# Reading a minibinder's interface with histidinol dehydrogenase

The target is bacterial histidinol dehydrogenase, an enzyme of histidine biosynthesis. Its site combines a hydrophobic patch with nearby acidic side chains and exposed backbone.

Target sequence: MDKIVGPGNAYVAAAKKLVFGQVAIDMIAGPSEVAIIADSTADPVFAAADMLAQAEHDEKAAAVLFTPDPDLAREVAAEIRRQIKPLPRKKIIQKSLSSFGAIIITADIDEAAALTNLFAPEHLELMVENPTNALRHIRSAGSVFLGSYTPEALGDYIAGANHILPTEGTARFSSPLGVYDFYKRMSVLSFSRAAFENLSEATRHFARMEGLCAHANSVQVRCKSGKN

Starting minibinder, 83 residues: DNRWRARSVEIRKDEKTGTYIFIFTLRPGDDTDPAHDKTIRVYVDPNGKMTVEPDPGIPKDQAKRQSAIAAVLAPNFHAREQQ

The predicted pose of the binder on its target:
């Protein structure tokens, strides 16, 4: 078995190699992916910021949006063009989005879920009116982030600093899948707005120190309606 | 609003050619009878060349939509192979 397996653990690894480089590969597990399912209740500024955050990791990263709302799709595209301008990693982001990025207008949320299950992303954000209900239709994702204040960038920060920074009362990890699909288990994260706000400044500071300005932006746009 | 909707989507790989086959199962939005399911098959080879095989009766603009979805997603599947 060569698959990465485990609920809510960013350090879970599938080791199929016998040399030290294989361990490092587990830590940097190849190009990462985000899919976002968003309906008309989603903030296009947040969705755009999250796609940019994913794309700044690597030219081979994937950021895909599924939405039944064509107005939201247009607004997200416009926000991507606006928000990318000051980002230091703009060239990496542009290559990532041109090669592997997509905004796909679906007939409804059911089609968005079907396409998401086909895509089977490492990370899935559910920015919809009822994320827990939408989760019932998801069978294939690594980690699922529920609601508008649970960006993947925050999950990356928590995973990277897990033994350093406390997350008491701010994050919940669960897997809706049973033992029969052990290697297909999904982690589920949900932050309240208050928990998000408590972590936001440290996350932005850490992200900027790492040169991950789109990650910092993803958090920043959510701070008090994203106005600074 | 009686638009065709994908009820399910599958992907298969022809190991000999490296071609991915996207299989979309569709009905008009108000049709609840699964016996009326129709299929669009979209073949995307490693170079991005596409062939589209819709069942009879599927509107051409719907077949175009499904092929566009396959085209934007296929690079992600090909990239996963090379990791």
């Amino acid at each position: 078995m060569d698959k990465i397996v485990g609920p809510g653990n960013a350090y879970v690894a599938a080791a199929k190699k016998l040399v030290f480089g294989q361990v490092a590969i587990d830590m940097i597990a190849g190009p990462s992916e985000v899919a976002i399912i968003a309906d008309s209740t989603a903030d296009p500024v947040f969705a755009a910021a999250d796609m940019l955050a994913q794309a700044e990791h690597d030219e081979k990263a994937a950021a895909v949006l599924f939405t039944p709302d064509p107005d939201l799709a247009r607004e997200v595209a416009a926000e991507i063009r606006r928000q990318i301008k000051p980002l230091p990693r703009k060239k990496i982001i542009q290559k990532s989005l041109s090669s592997f990025g997509a905004i796909i207008i679906t007939a409804d949320i059911d089609e968005a879920a079907a396409l998401t299950n086909l895509f089977a992303p490492e990370h899935l954000e559910l920015m919809v009116e009822n994320p827990t209900n939408a989760l019932r239709h998801i069978r294939s994702a690594g980690s699922v982030f529920l609601g508008s204040y649970t960006p993947e960038a925050l999950g990356d920060y928590i995973a990277g600093a897990n033994h350093i920074l406390p997350t008491e009362g701010t994050a919940r990890f669960s897997s809706p899948l049973g033992v029969y699909d052990f290697y297909k288990r999904m982690s589920v994260l949900s932050f309240s707005r208050a928990a998000f706000e408590n972590l936001s400044e440290a996350t932005r500071h850490f992200a900027r120190m790492e040169g991950l300005c789109a990650h910092a932006n993803s958090v920043q746009v959510r701070c008090k309606s994203g106005k600074n | 609003d009686n638009r065709w909707r994908a009820r399910s989507v599958e992907i298969r790989k022809d190991e000999k050619t490296g071609t991915y086959i996207f299989i979309f199962t569709l009905r008009p939005g108000d049709d609840t009878d699964p016996a009326h399911d129709k299929t669009i098959r979209v073949y995307v080879d490693p170079n991005g060349k596409m062939t589209v095989e819709p069942d009879p009766g599927i509107p051409k603009d719907q077949a175009k939509r499904q092929s566009a979805i396959a085209a934007v997603l296929a690079p992600n599947f090909h990239a996963r192979e090379q990791q």

The target's F100, A102, I104, L115, L118 and F119 form the patch, while E33, D108 and E111 supply negative charge. The binder approaches with its helix and first strand. Every structure and outcome here is computed from a model of the interface, not measured.

Each step modifies the reference, meaning the best design so far. Substitutions always belong to the binder.

## Step 1

Q: Do R65→F, L73→I and R80→Y render the binder less effective at binding the target?

A: Yes, far less effective by prediction, with no reliable pose. In the reference helix, R65 and R80 form salt bridges with the target's E111 and E33 and hydrogen-bond to its backbone, while L73 rests on its I104 and F119. Neutral aromatics cannot form those bridges, a plausible but unisolated cause.

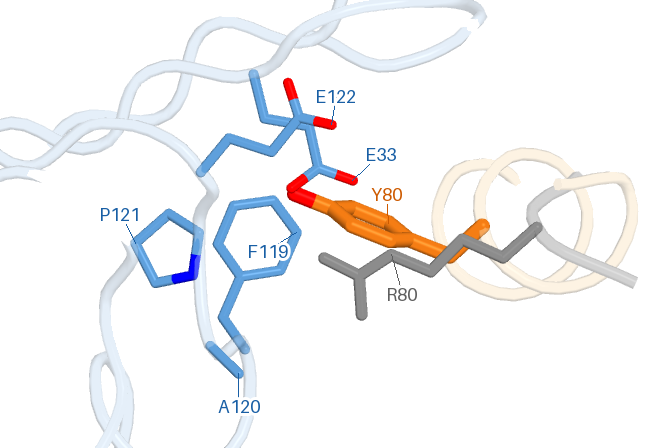
R80→Y is overlaid on the reference pose near target E33 and F119, with the old side chain gray, the new one orange and target residues blue. Only one of the repeated predictions is pictured each time, with dashes for its possible hydrogen bonds; the discussion ignores those that don't recur across predictions.

## Step 2

Q: Is the variant with V9→Y, R65→W and V72→I affinity-enhancing, affinity-reducing or neutral?

A: Strongly affinity-reducing, the model predicts, and its placement is uncertain. The strand's V9 normally meets target L118, and the helix's V72 meets target A102 and I104. Larger side chains may crowd these spots, while tryptophan at 65 removes the charge facing target E111.

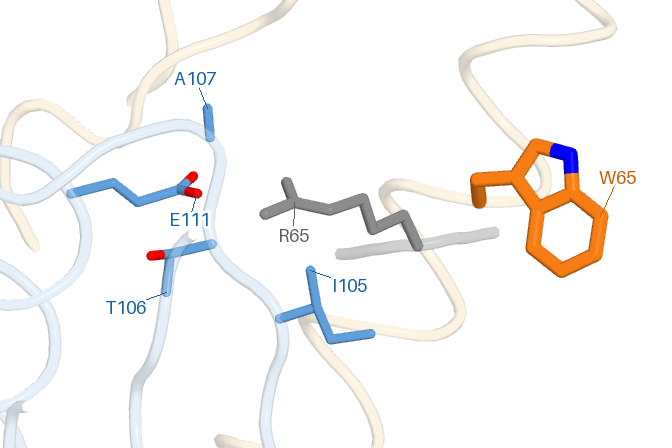
R65→W is overlaid on the reference pose near target I105 and E111.

## Step 3

Q: How does the variant with E10→M, R65→M and Q66→M bind compared with the reference?

A: It is expected to bind much more weakly, and no dependable pose emerges. E10 and Q66 only graze the target. The likelier loss is at 65, where methionine cannot donate arginine's hydrogen bond to the backbone of target I105.

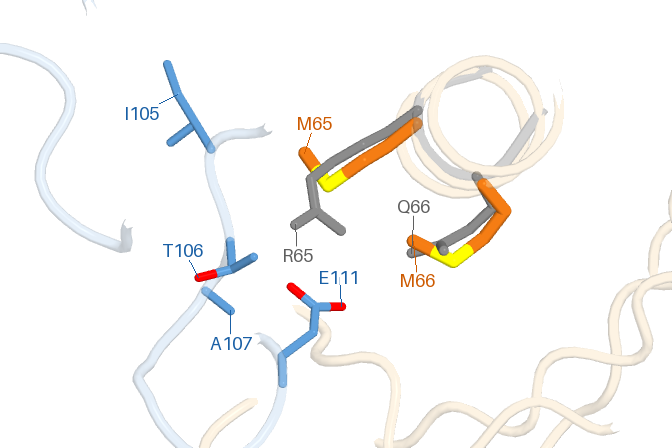
R65→M and Q66→M are overlaid on the reference pose near target I105 and E111.

## Step 4

Q: Do A6→Y, R65→H and P75→R make this binder stickier?

A: Yes, it is predicted to be stickier and becomes the reference. H65 gives up the salt bridge but keeps the bond to target I105, suggesting that this bond matters more than the charge. R75, like proline, lies against target F100. Y6 trades alanine's contacts with target E111 for packing on L115 and L118.

The pose shifts: binder R80 gains packing on target F119 and a bond to A120's backbone, while binder I11 and F22 leave target L118 and binder R5 leaves target A107.

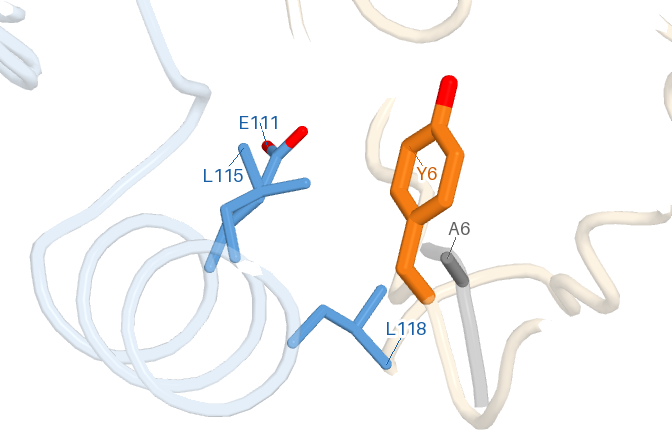
A6→Y is shown near target E111, L115 and L118, with the earlier binder overlaid on the variant's pose.

## Step 5

Q: Does Y6→A render the binder less effective?

A: No, more effective in the model, so this becomes the reference. Alanine only brushes target L115 and L118, but binder Q66 gains a hydrogen bond to target E111. Perhaps the smaller residue lets the helix settle. With position 6 restored, the advance over the start belongs to R65→H and P75→R as a pair.

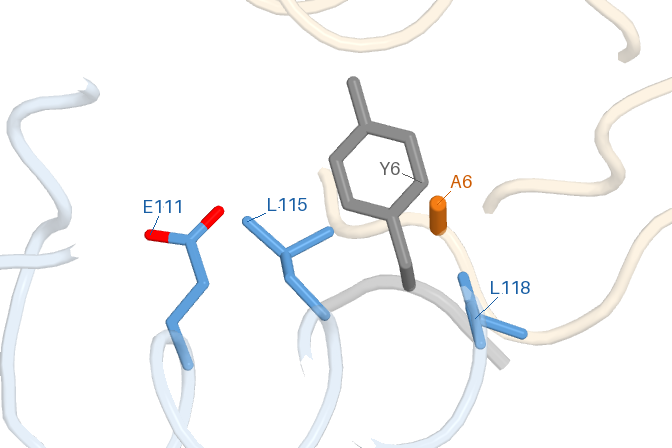
Y6→A is shown near target E111, L115 and L118.

## Step 6

Q: How would you classify the effect of R5→A, A6→E and R80→Y on affinity?

A: As sharply affinity-reducing in the prediction, which yields no trustworthy pose. The arginines that pair with target D108 and E33 both disappear, and a glutamate arrives near target E111. All three changes plausibly worsen the match to an acidic surface.

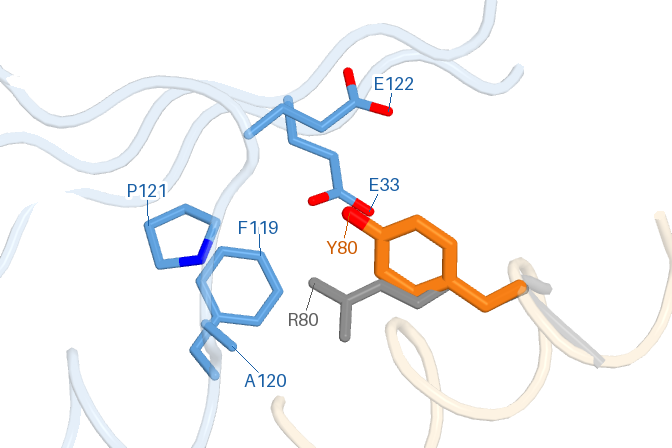
R80→Y is overlaid on the reference pose near target E33, F119 and A120.

## Step 7

Q: How does binding with I69→Q, V72→W and R80→T compare with the reference?

A: Modelled binding is far weaker, with no settled placement. I69 normally covers target I104 and L115, a greasy spot ill suited to glutamine. Tryptophan may overfill valine's space, and threonine lacks R80's reach and charge. Any of these could be responsible.

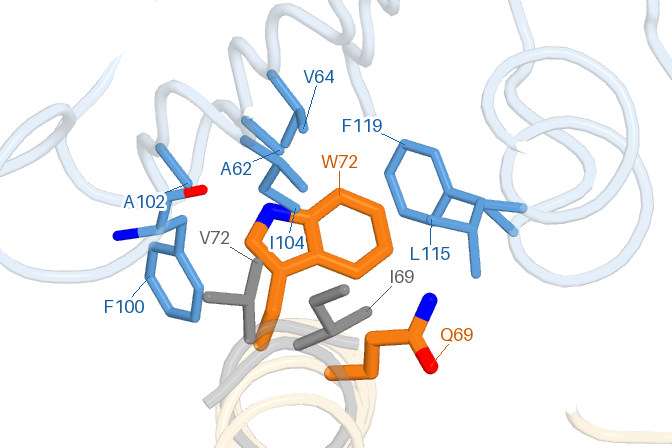
V72→W and I69→Q are overlaid on the reference pose near target A102, I104 and L115.

## Step 8

Q: Do I69→V, R75→N and R80→I make the binder stickier?

A: No, much less sticky by computation, and the pose is unresolved. Shorter side chains at 69 and 75 probably cover less of target I104, L115 and F100. Isoleucine at 80 can supply neither the bridge to target E33 nor arginine's bonds to the target backbone.

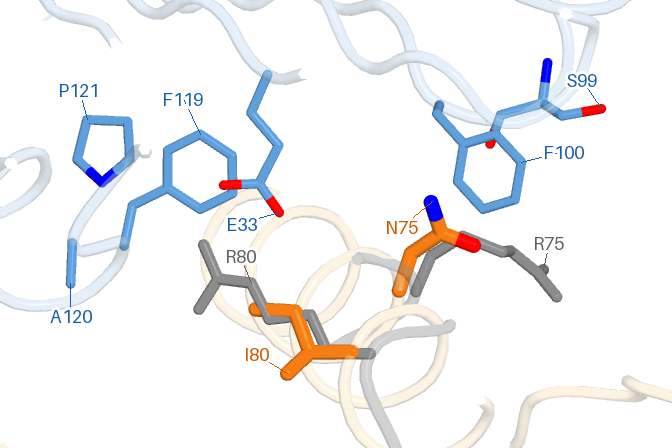
R80→I and R75→N are overlaid on the reference pose near target E33, F100 and F119.

## Step 9

Q: Do R7→E, S8→M and L73→T leave the binder less effective?

A: Yes, predicted binding falls steeply, without a credible pose. R7 and S8 merely skim target L118, whereas L73 packs against target F119. A shorter, more polar threonine may leave that ring poorly covered, though the strand substitutions could also contribute.

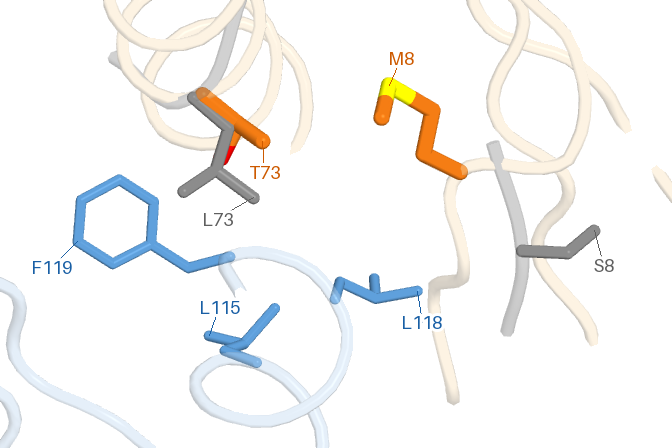
L73→T and S8→M are overlaid on the reference pose near target L115, L118 and F119.

## Step 10

Q: Are D37→E, N47→D and F77→L together affinity-enhancing, affinity-reducing or neutral?

A: Strongly affinity-reducing, as modelled. Loop positions 37 and 47 make no lasting target contact either way. F77 packs on target F119, but leucine only grazes L118. The pose shifts, and binder R80 also loses its packing on target F119. New contacts from binder V9 to target L118 and binder R75 to target S99 apparently cannot compensate.

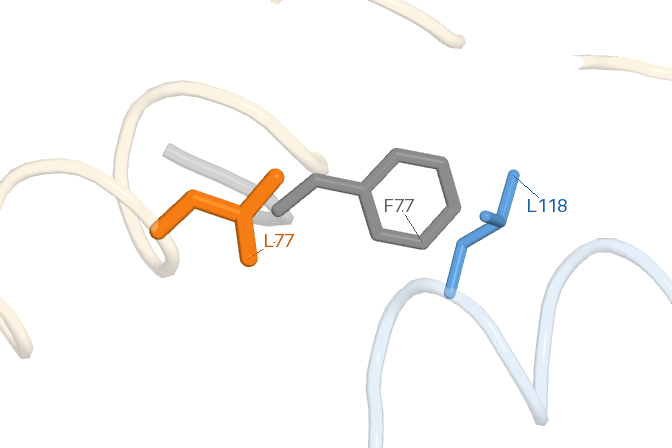
F77→L is shown near target L118, with the earlier binder overlaid on the variant's pose.

## Step 11

Q: How does the variant with P28→L, N76→H and H78→Y bind relative to the reference?

A: It is predicted to bind more tightly, and all three substitutions carry forward. H76 retains asparagine's packing on target F100 and F119, extends to A62 and V64, and hydrogen-bonds to F100's backbone. A flat ring with polar nitrogens suits both jobs. Positions 28 and 78 have no steady target contact, so H76 is the likeliest contributor, although indirect effects remain possible.

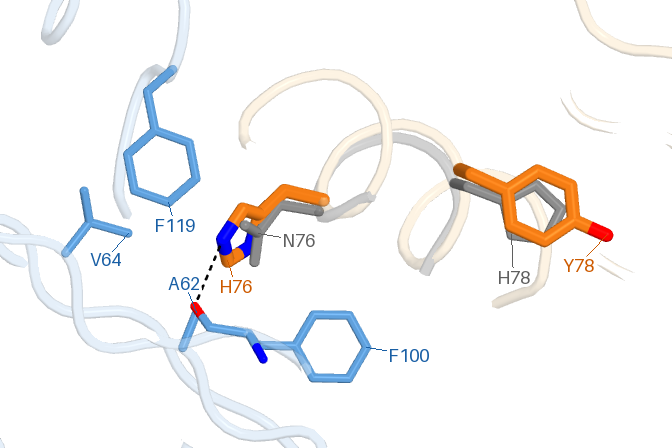
N76→H and H78→Y are shown with target A62, V64, F100 and F119.

## Step 12

Q: Do R3→Q, R5→E and S8→A make the binder stickier?

A: No, it is expected to be far less sticky. Position 3, in a loop, loses contact with target A107, while position 8 still skims target L118. E5 keeps packing on target E111 but replaces the salt bridge to D108 with negative charge near both acids. Repulsion probably contributes.

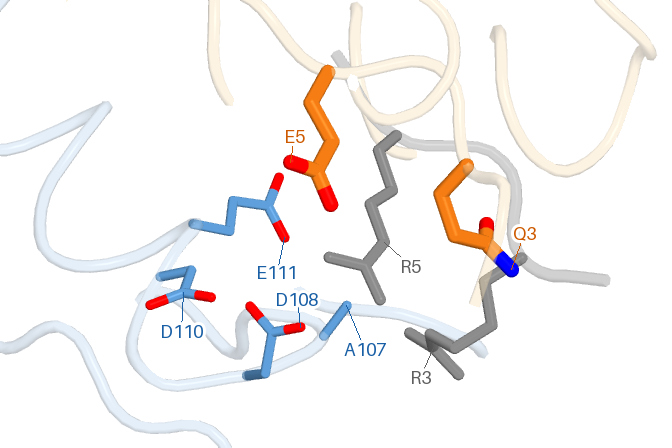
R5→E and R3→Q are shown near target A107, D108 and E111.

## Step 13

Q: Do R5→L, A6→M and R75→L render the binder less effective?

A: Yes, less effective in the prediction. The leucines keep packing on target E111 and F100 but lose, respectively, the bridge to D108 and a bond to S99's backbone. M6 adds packing on target L115 and L118, yet the pose shifts and binder H76 leaves target A62 and V64. The added hydrophobic contact seems a poor exchange.

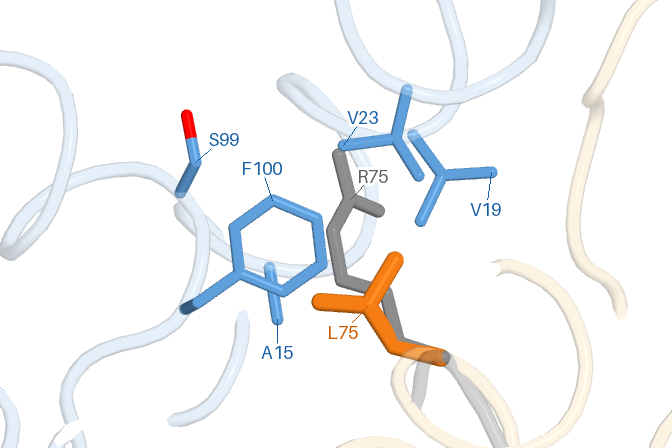
R75→L is shown near target S99 and F100, with the earlier binder overlaid on the variant's pose.

## Step 14

Q: Is R7→Q affinity-enhancing, affinity-reducing or neutral?

A: About neutral by prediction, so the reference stays. Both side chains make only glancing contact with target L118, suggesting that this strand position has little need of positive charge.

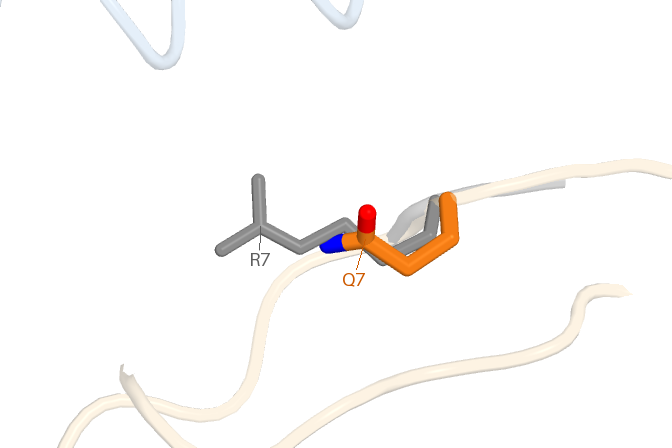
R7→Q is shown with no target residue close enough to draw.

## Step 15

Q: How does the variant with R3→E, A6→V and L73→Q bind compared with the reference?

A: Computed binding is much weaker, with no convincing pose. Glutamate replaces the arginine resting on target A107, next to acidic D108, and valine adds bulk at 6. Glutamine, like threonine earlier, puts polarity where leucine covered target F119. Their separate effects are unknown.

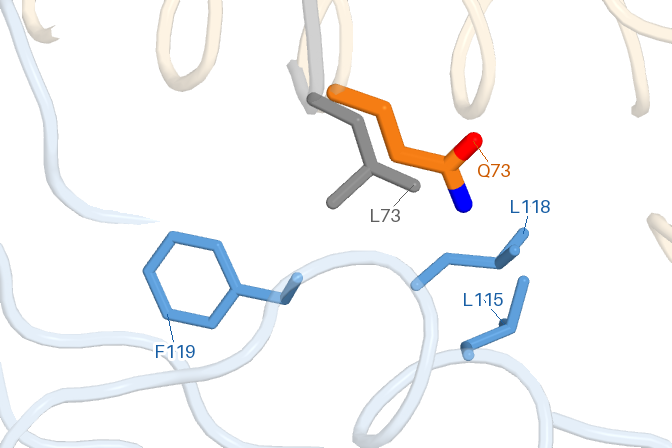
L73→Q is overlaid on the reference pose near target L115, L118 and F119.

## What this target wants

The best design comes from step 11 and carries P28→L, R65→H, P75→R, N76→H and H78→Y. Its predicted binding is far better than the start's, with a confidently modelled interface.

Final sequence: DNRWRARSVEIRKDEKTGTYIFIFTLRLGDDTDPAHDKTIRVYVDPNGKMTVEPDPGIPKDQAKHQSAIAAVLARHFYAREQQ

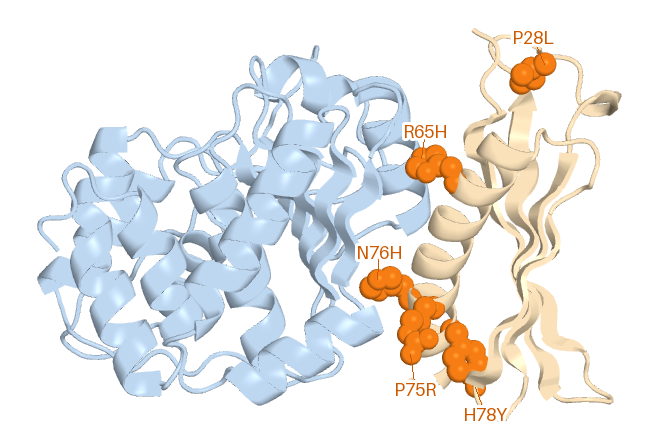
The final complex shows the target in pale blue, the binder in pale orange and side chains that differ from the start as orange spheres.

The predictions favor a hydrophobic helix face, with binder I69, V72, L73, F77 and A79 covering the target's patch. Around it, they favor side chains that hydrogen-bond to the target backbone: H65 to I105, R75 to S99, H76 to F100, and R80 to F119 and A120. Binder R5 and R80 supply positive charge for target D108 and E33, and binder Q66 bonds to target E111. Alanine is preferred to tyrosine at binder position 6, while position 7 tolerates glutamine.

The models discourage acids at binder positions 3 and 5, polar residues at 69 and 73, extra bulk at 72, leucine at 77, and the loss of backbone bonding at 65 or 80. These warnings come from combined substitutions, so each remains an inference.